Scientist: A phenylalanine sits among strand residues and acidic side chains at this site on a Pseudomonas DUF3757 domain-containing protein. Our binder is a nanobody, numbered sequentially along its chain and not by an antibody scheme.

The target sequence is: MRVLSTALLALFMSGTALAATCPEPKDIKEASTQSTEDGFSGYHYTSADGKWKGFAPNADDKGTKEVQLASLKFVNSQEGSTSTICRYTDAKGGGLSLSSKK

The starting nanobody is: EVQLVESGGGVVQPGRSLRLSCAASGFTFSKYSMHWVRQAPGKGLEWIGNINSDGSTNYNPSLKSLVTISRDDSTNTLYLQMNSLRAEDTAIYYCARGFGKSRRLEYLHYWGKGTLVTVSS

The two are predicted to dock like this:
Amino acid sequence: MRVLSTALLALFMSGTALAATCPEPKDIKEASTQSTEDGFSGYHYTSADGKWKGFAPNADDKGTKEVQLASLKFVNSQEGSTSTICRYTDAKGGGLSLSSKK
Amino acid sequence: EVQLVESGGGVVQPGRSLRLSCAASGFTFSKYSMHWVRQAPGKGLEWIGNINSDGSTNYNPSLKSLVTISRDDSTNTLYLQMNSLRAEDTAIYYCARGFGKSRRLEYLHYWGKGTLVTVSS
């Protein structure tokens, strides 16, 4: 169930305590309708508390979703200068990242 | 399945140059923007730059004179050329798949495991 390359290195990169509040996968919601970001159709994702947000483009031109929330698992968190990023993968290797402003 | 594998890291003396590679598989490489991001010990993520599907590049202004990003769509390989390396360039260097022309780190959903570059005098 492991992301092939990202999960291994994330364990060595010492996620920070600032990212300890990443949403549990079960608390991540997918928007009911598609949106467009930078010319790519896909779905917005939000945490139940509204604090964490992300966008994943569709996996292909047929509108296949990038991720399947039912099998989503947390990978790691990382600190940016103005935000914290939480990373997740599903059982088929689809990826999702969510961010929250500090 | 999407895979990104960085290589070319290692120990290098200050002032030298280093070229990193990222081998991509599991997707149509030529259709995606590709990014380099690094994390120095005890620091947060620092975006280095990207190269879009059309070959155009964008760089972190603080690193612009030191780095060059290129891609070879025939071999599904992304490159990072770094020049005049300094001790503060010691970091794990990651490649990541983006989309469109977005430079937002939260839109980078697929990352490699990274390759360590140590600049040691």
């Amino acid at each position: 169930m492991r992301v092939l390359s990202t999960a291994l290195l994330a364990l060595f990169m010492s996620g920070t305590a600032l990212a300890a509040t990443c949403p549990e996968p079960k608390d991540i919601k997918e928007a009911s309708t598609q949106s467009t970001e930078d010319g790519f159709s896909g779905y917005h994702y939000t945490s139940a508390d509204g604090k964490w947000k992300g966008f994943a483009p569709n996996a292909d031109d047929k509108g296949t979703k990038e991720v399947q929330l039912a099998s989503l698992k947390f990978v790691n968190s990382q600190e940016g200068s103005t935000s914290t990023i939480c990373r997740y993968t599903d059982a088929k290797g689809g990826g999702l990242s969510l961010s929250s402003k500090k | 399945e999407v895979q990104l594998v960085e290589s070319g890291g290692g120990v290098v003396q200050p002032g030298r140059s280093l070229r990193l590679s990222c081998a991509a598989s599991g997707f149509t490489f030529s259709k995606y923007s590709m990014h380099w991001v690094r994390q120095a010990p005890g620091k947060g993520l620092e975006w280095i730059g990207n190269i879009n599907s059309d070959g155009s590049t964008n760089y972190n202004p603080s690193l612009k004179s030191l780095v060059t990003i290129s891609r070879d769509d025939s071999t599904n390989t992304l490159y990072l050329q770094m020049n005049s390396l300094r001790a503060e360039d010691t970091a794990i260097y990651y490649c990541a798949r983006g989309f469109g022309k977005s430079r937002r780190l939260e839109y980078l959903h697929y990352w490699g495991k990274g390759t360590l570059v140590t600049v040691s005098s």

Colleague: Every structure here, and every gain, loss or tie, is a computational estimate and not a measurement. Each mutant is compared with the reference, meaning the best design so far.

Scientist: What does Phe99→Val do in the binder's CDR3 loop?

Colleague: Predicted binding is much weaker. Phe99 rests against the target's Phe40, Phe55 and Pro57, whereas the valine mutant cannot be placed reliably. A short, branched side chain probably cannot cover that cluster of rings.

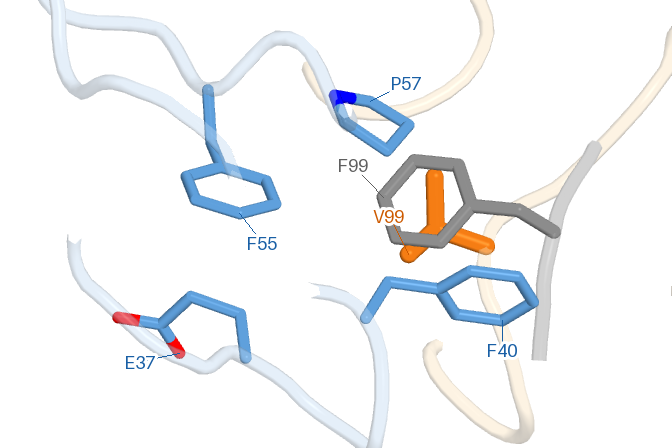
Phe99→Val beside target Glu37, Phe40, Phe55 and Pro57, with the old side chain gray, the new one orange and target residues blue. Each close-up shows one of several predicted models, with close polar atoms joined by dashes; a bond that most other predictions lack is treated as absent in the text.

Scientist: And Ser102→Tyr, further along the loop?

Colleague: It is predicted to diminish binding. Serine only grazes the target's Asp38, and the mutant's position is uncertain. The bulky ring may be hard to accommodate, though the contacts do not establish that.

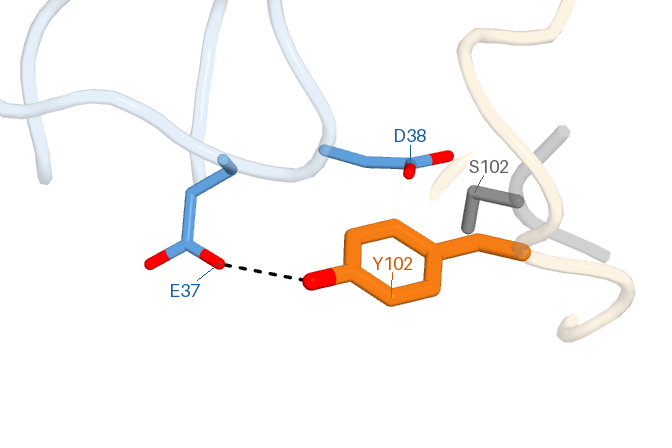
Ser102→Tyr near target Glu37 and Asp38.

Scientist: How about Phe99→Met?

Colleague: Predicted binding is weaker, with no dependable arrangement of the complex. The penalty is smaller than with valine, suggesting that a longer hydrophobic chain partly substitutes for the flat ring against target Phe40, Phe55 and Pro57.

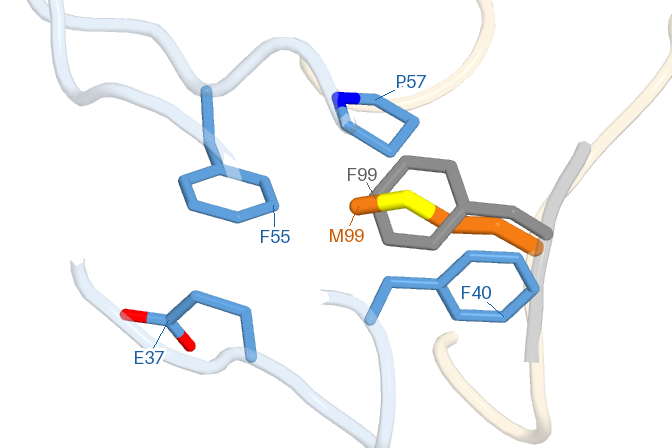
Phe99→Met beside target Glu37, Phe40, Phe55 and Pro57.

Scientist: What happens with Arg103→Thr in CDR3?

Colleague: Predicted binding is stronger, and this mutant becomes the reference. Neither residue holds a lasting contact with the target, and binder Tyr107 stops packing against target Phe55, so the contacts leave the gain unexplained.

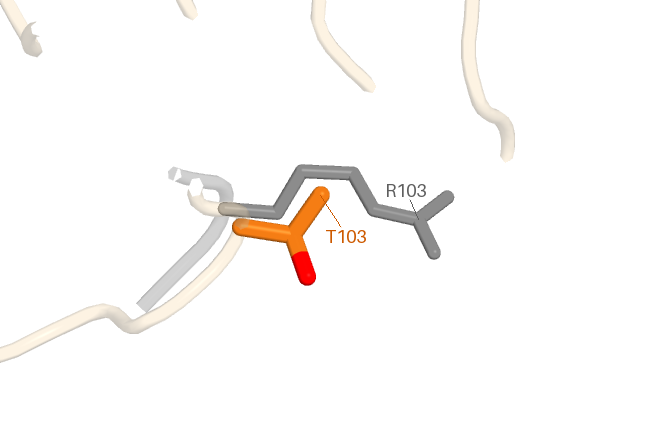
Arg103→Thr, with no target residue close enough to be drawn.

Scientist: With Thr103 in place, what about its neighbor, Arg104→His?

Colleague: Predicted binding is essentially unchanged, so Arg104 stays. Neither side chain engages the target steadily. Elsewhere, binder Tyr32 gains hydrogen bonding to target Asp60, and binder Arg97 recovers the starting design's salt bridge to target Glu66, without a net benefit.

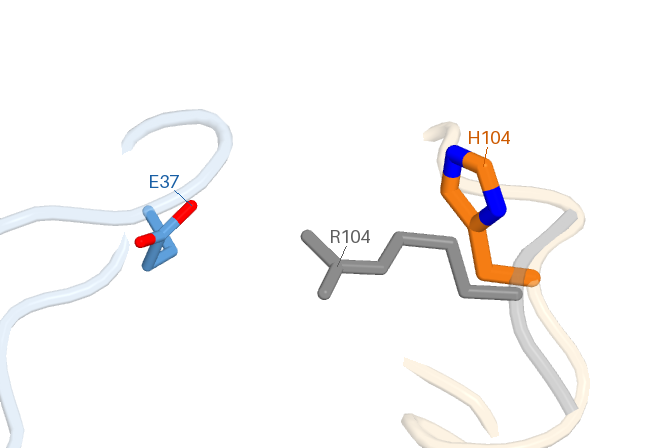
Arg104→His near target Glu37.

Scientist: How does Leu105→Lys fare?

Colleague: It is predicted to diminish binding sharply. This CDR3 leucine lies against target Ile85, and the lysine mutant finds no convincing fit. A positive charge probably suits that hydrophobic spot poorly, especially with target Arg87 nearby.

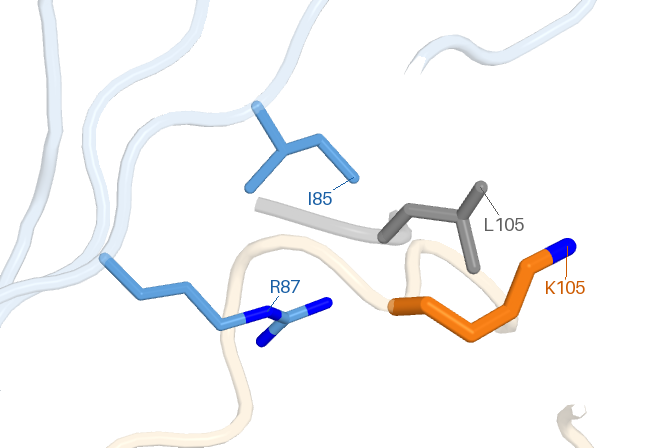
Leu105→Lys beside target Ile85 and Arg87.

Scientist: And Tyr107→Arg, in the same loop?

Colleague: That mutation is predicted to boost binding, and it joins Thr103 in the reference. Tyrosine hydrogen-bonds to target Glu37, while arginine forms salt bridges with both Glu37 and Asp38. Matching this acidic patch with a positive charge plausibly helps. The bridge from binder Arg97 to target Glu66 also returns.

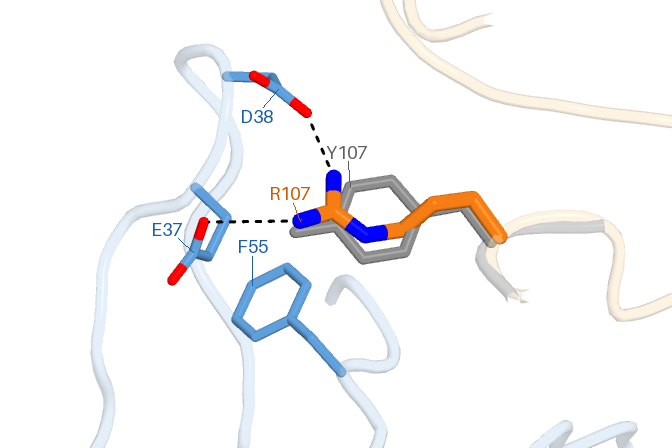
Tyr107→Arg beside target Glu37, Asp38 and Phe55.

Scientist: What does Gly100→Arg do?

Colleague: Predicted binding is far weaker. Glycine just brushes target Phe40, and the mutant has no trustworthy placement. CDR3 may need glycine's small size or backbone freedom here, right beside its own Phe99.

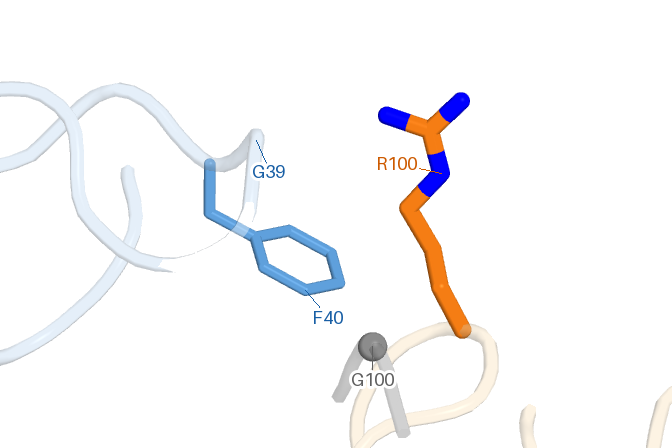
Gly100→Arg near target Gly39 and Phe40.

Scientist: What about Arg97→Ser, at the base of CDR3?

Colleague: Much weaker binding is predicted. Arginine pairs with target Glu66, and with serine the docking becomes uncertain. Serine has neither the reach nor the charge for that bridge. Since the bridge comes and goes in other designs, arginine may also support the loop's shape.

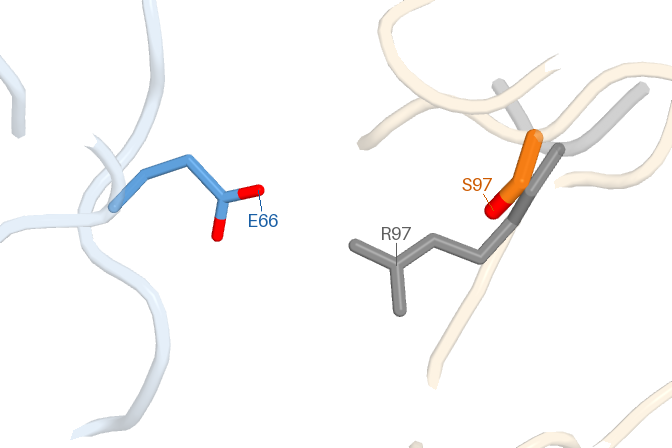
Arg97→Ser near target Glu66.

Scientist: And His109→Asn, toward the loop's other end?

Colleague: Predicted binding is stronger, so Asn109 is carried forward. Like histidine, it hydrogen-bonds to the backbone of target Phe55 and Ser97 and nestles against Gly95 and Leu96. It gives up contact with target Ala56 and the bond to the Ser97 side chain. Meanwhile, binder Phe99 gains packing against target Glu37, and binder Arg107 meets target Phe55 while losing its bridge to Asp38. The smaller amide may let the loop settle better while preserving the backbone bonds.

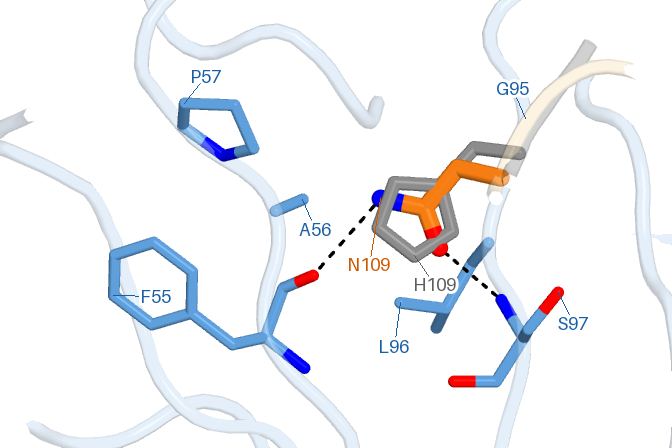
His109→Asn among target Phe55, Ala56, Pro57, Gly95, Leu96 and Ser97.

Scientist: How does Leu105→Thr compare with that reference?

Colleague: It is predicted to diminish binding greatly. Packing against target Ile85 gives way to a backbone hydrogen bond with target Arg87, and the binder's framework Gln39 loses its bond to target Gln78. New salt bridges elsewhere do not compensate. Together with lysine, this suggests that the position needs hydrophobic bulk.

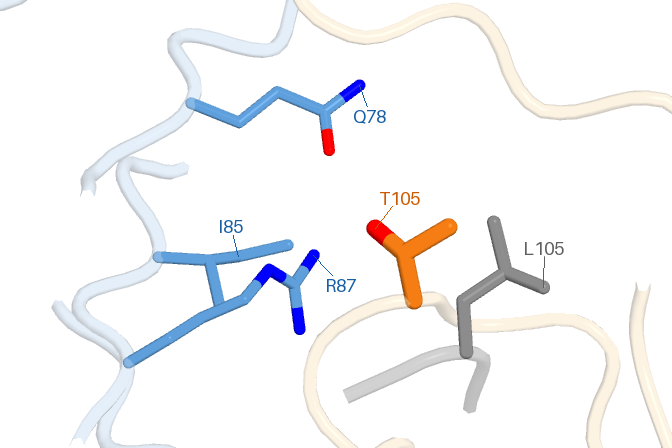
Leu105→Thr near target Gln78, Ile85 and Arg87.

Scientist: What about Tyr110→Leu, at the end of CDR3?

Colleague: Predicted binding is weaker. Tyrosine lies along target Glu66, Gly94 and Gly95, hydrogen-bonding to Glu66 and the Gly95 backbone. Leucine merely skims target Gly93, and binder Asn109 loses its packing against Gly95. Despite new contacts elsewhere, this glycine-rich surface seems to prefer a flat ring with a polar tip.

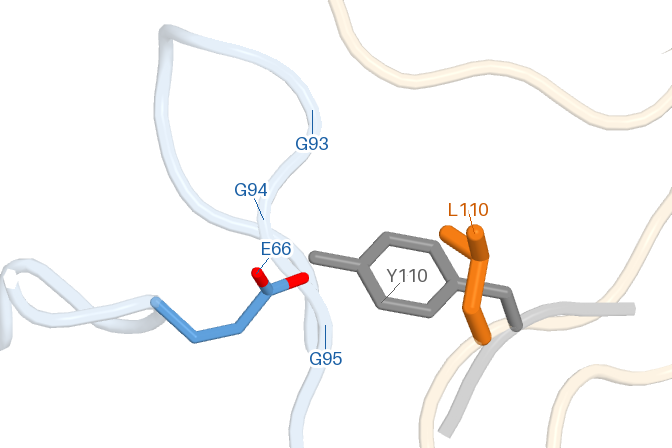
Tyr110→Leu beside target Glu66, Gly93, Gly94 and Gly95.

Scientist: What does Glu106→His do within CDR3?

Colleague: It makes predicted binding much weaker. Glutamate touches target Ser99, and histidine keeps that contact while adding Ile85. However, binder Gln39 loses its bond to target Gln78, and binder Arg107 leaves target Phe55. The ring may shift the wider interface unfavorably.

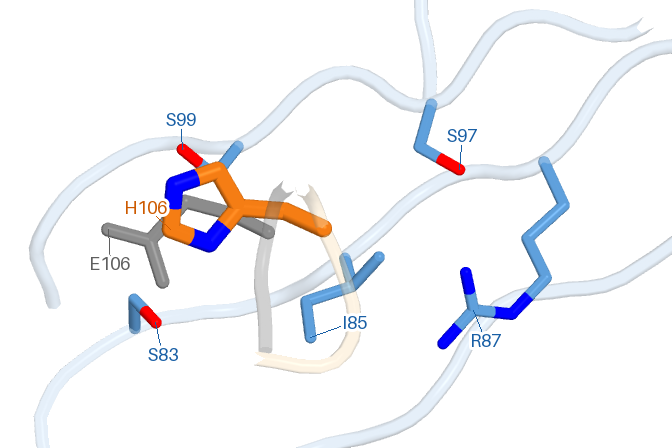
Glu106→His near target Ser83, Ile85, Arg87, Ser97 and Ser99.

Scientist: And Glu106→Tyr?

Colleague: This too is predicted to diminish binding severely. Tyrosine still touches target Ser99, while binder Arg107 trades its packing against target Phe55 for a bridge to Asp38. Both replacements introduce a ring and remove a negative charge, so either change could be responsible.

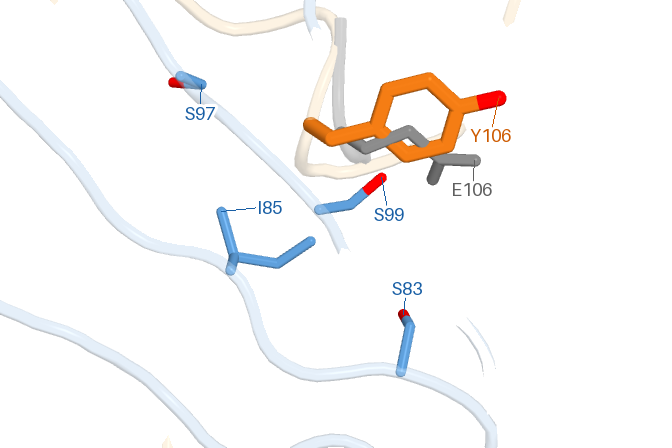
Glu106→Tyr near target Ser83, Ile85, Ser97 and Ser99.

Scientist: How about Asn109→Tyr?

Colleague: Predicted binding is far weaker, and no reliable complex emerges. Asparagine, like histidine before it, bonds to the backbone of target Phe55 and Ser97. Tyrosine is probably too large for that space.

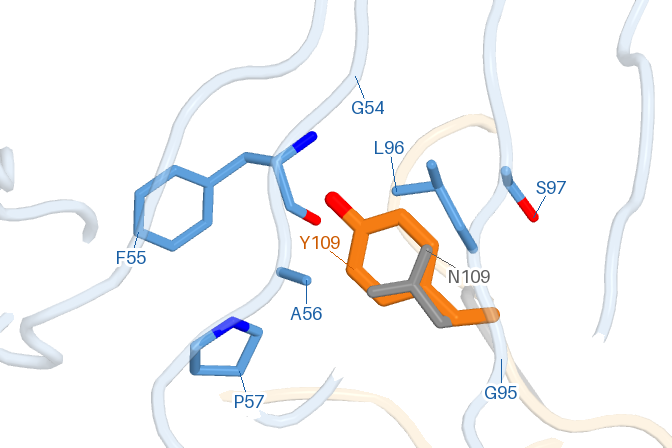
Asn109→Tyr laid onto the earlier design's pose, among target Phe55, Ala56, Gly95, Leu96 and Ser97.

Scientist: What happens with Tyr32→Phe, in CDR1?

Colleague: Predicted binding is about the same, and the reference keeps tyrosine. It lightly touches target Ala59, while phenylalanine lightly touches target Phe40. The hydroxyl appears to matter little at this edge of the interface.

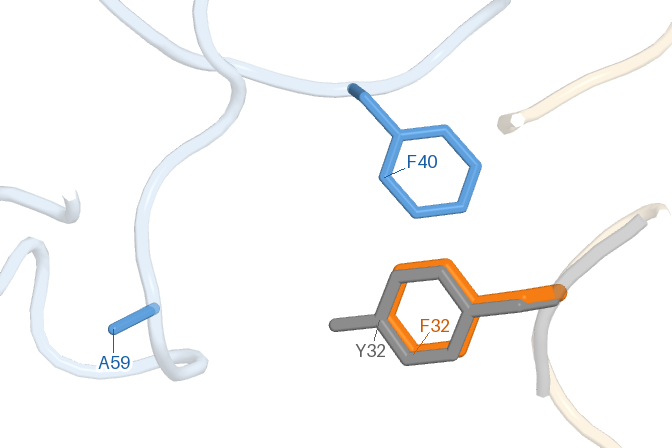
Tyr32→Phe near target Phe40 and Ala59.

Scientist: Which design comes out best overall?

Colleague: The one carrying Arg103→Thr + Tyr107→Arg + His109→Asn. Its predicted binding is much stronger than the starting nanobody's, with moderate confidence in the modelled interface.

Its sequence is: EVQLVESGGGVVQPGRSLRLSCAASGFTFSKYSMHWVRQAPGKGLEWIGNINSDGSTNYNPSLKSLVTISRDDSTNTLYLQMNSLRAEDTAIYYCARGFGKSTRLERLNYWGKGTLVTVSS

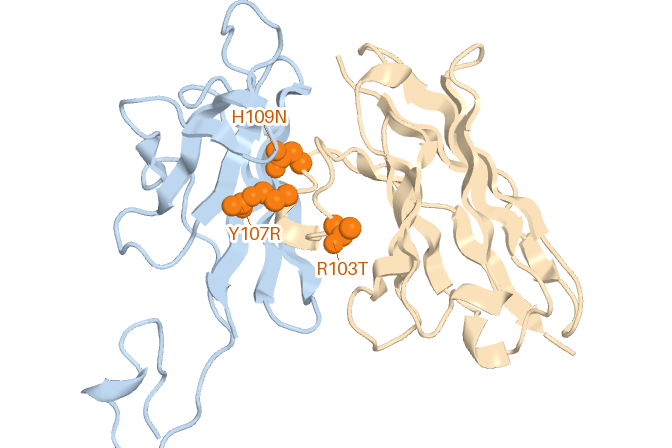
The whole final complex, with the target pale blue, the binder pale orange and the side chains that differ from the start as orange spheres.

Scientist: So what does this target want from a binder?

Colleague: The predictions favor an interface carried by CDR3. On the binder, that means an aromatic Phe99 against the target's Phe40, Phe55 and Pro57, a hydrophobic Leu105 against target Ile85, and Tyr110 along the target's glycine-rich stretch. Arginines at binder positions 97 and 107 complement target Glu66 and Glu37. A compact Asn109 bonds to the target's backbone, beside a backbone hydrogen bond from binder Leu108 to target Ser97. Framework residues Gln39, Leu45 and Trp111 add contacts, though no mutant tests them.

The predictions also favor Thr103, for unclear reasons, and keeping Gly100, Ser102 and Glu106. They argue against removing the rings at binder positions 99 and 110, shortening Arg97, making position 105 polar, or putting bulky replacements at 100, 102, 106 and 109. Added positive charge appears useful where an acidic partner is within reach, and extra contacts alone are no assurance of stronger predicted binding.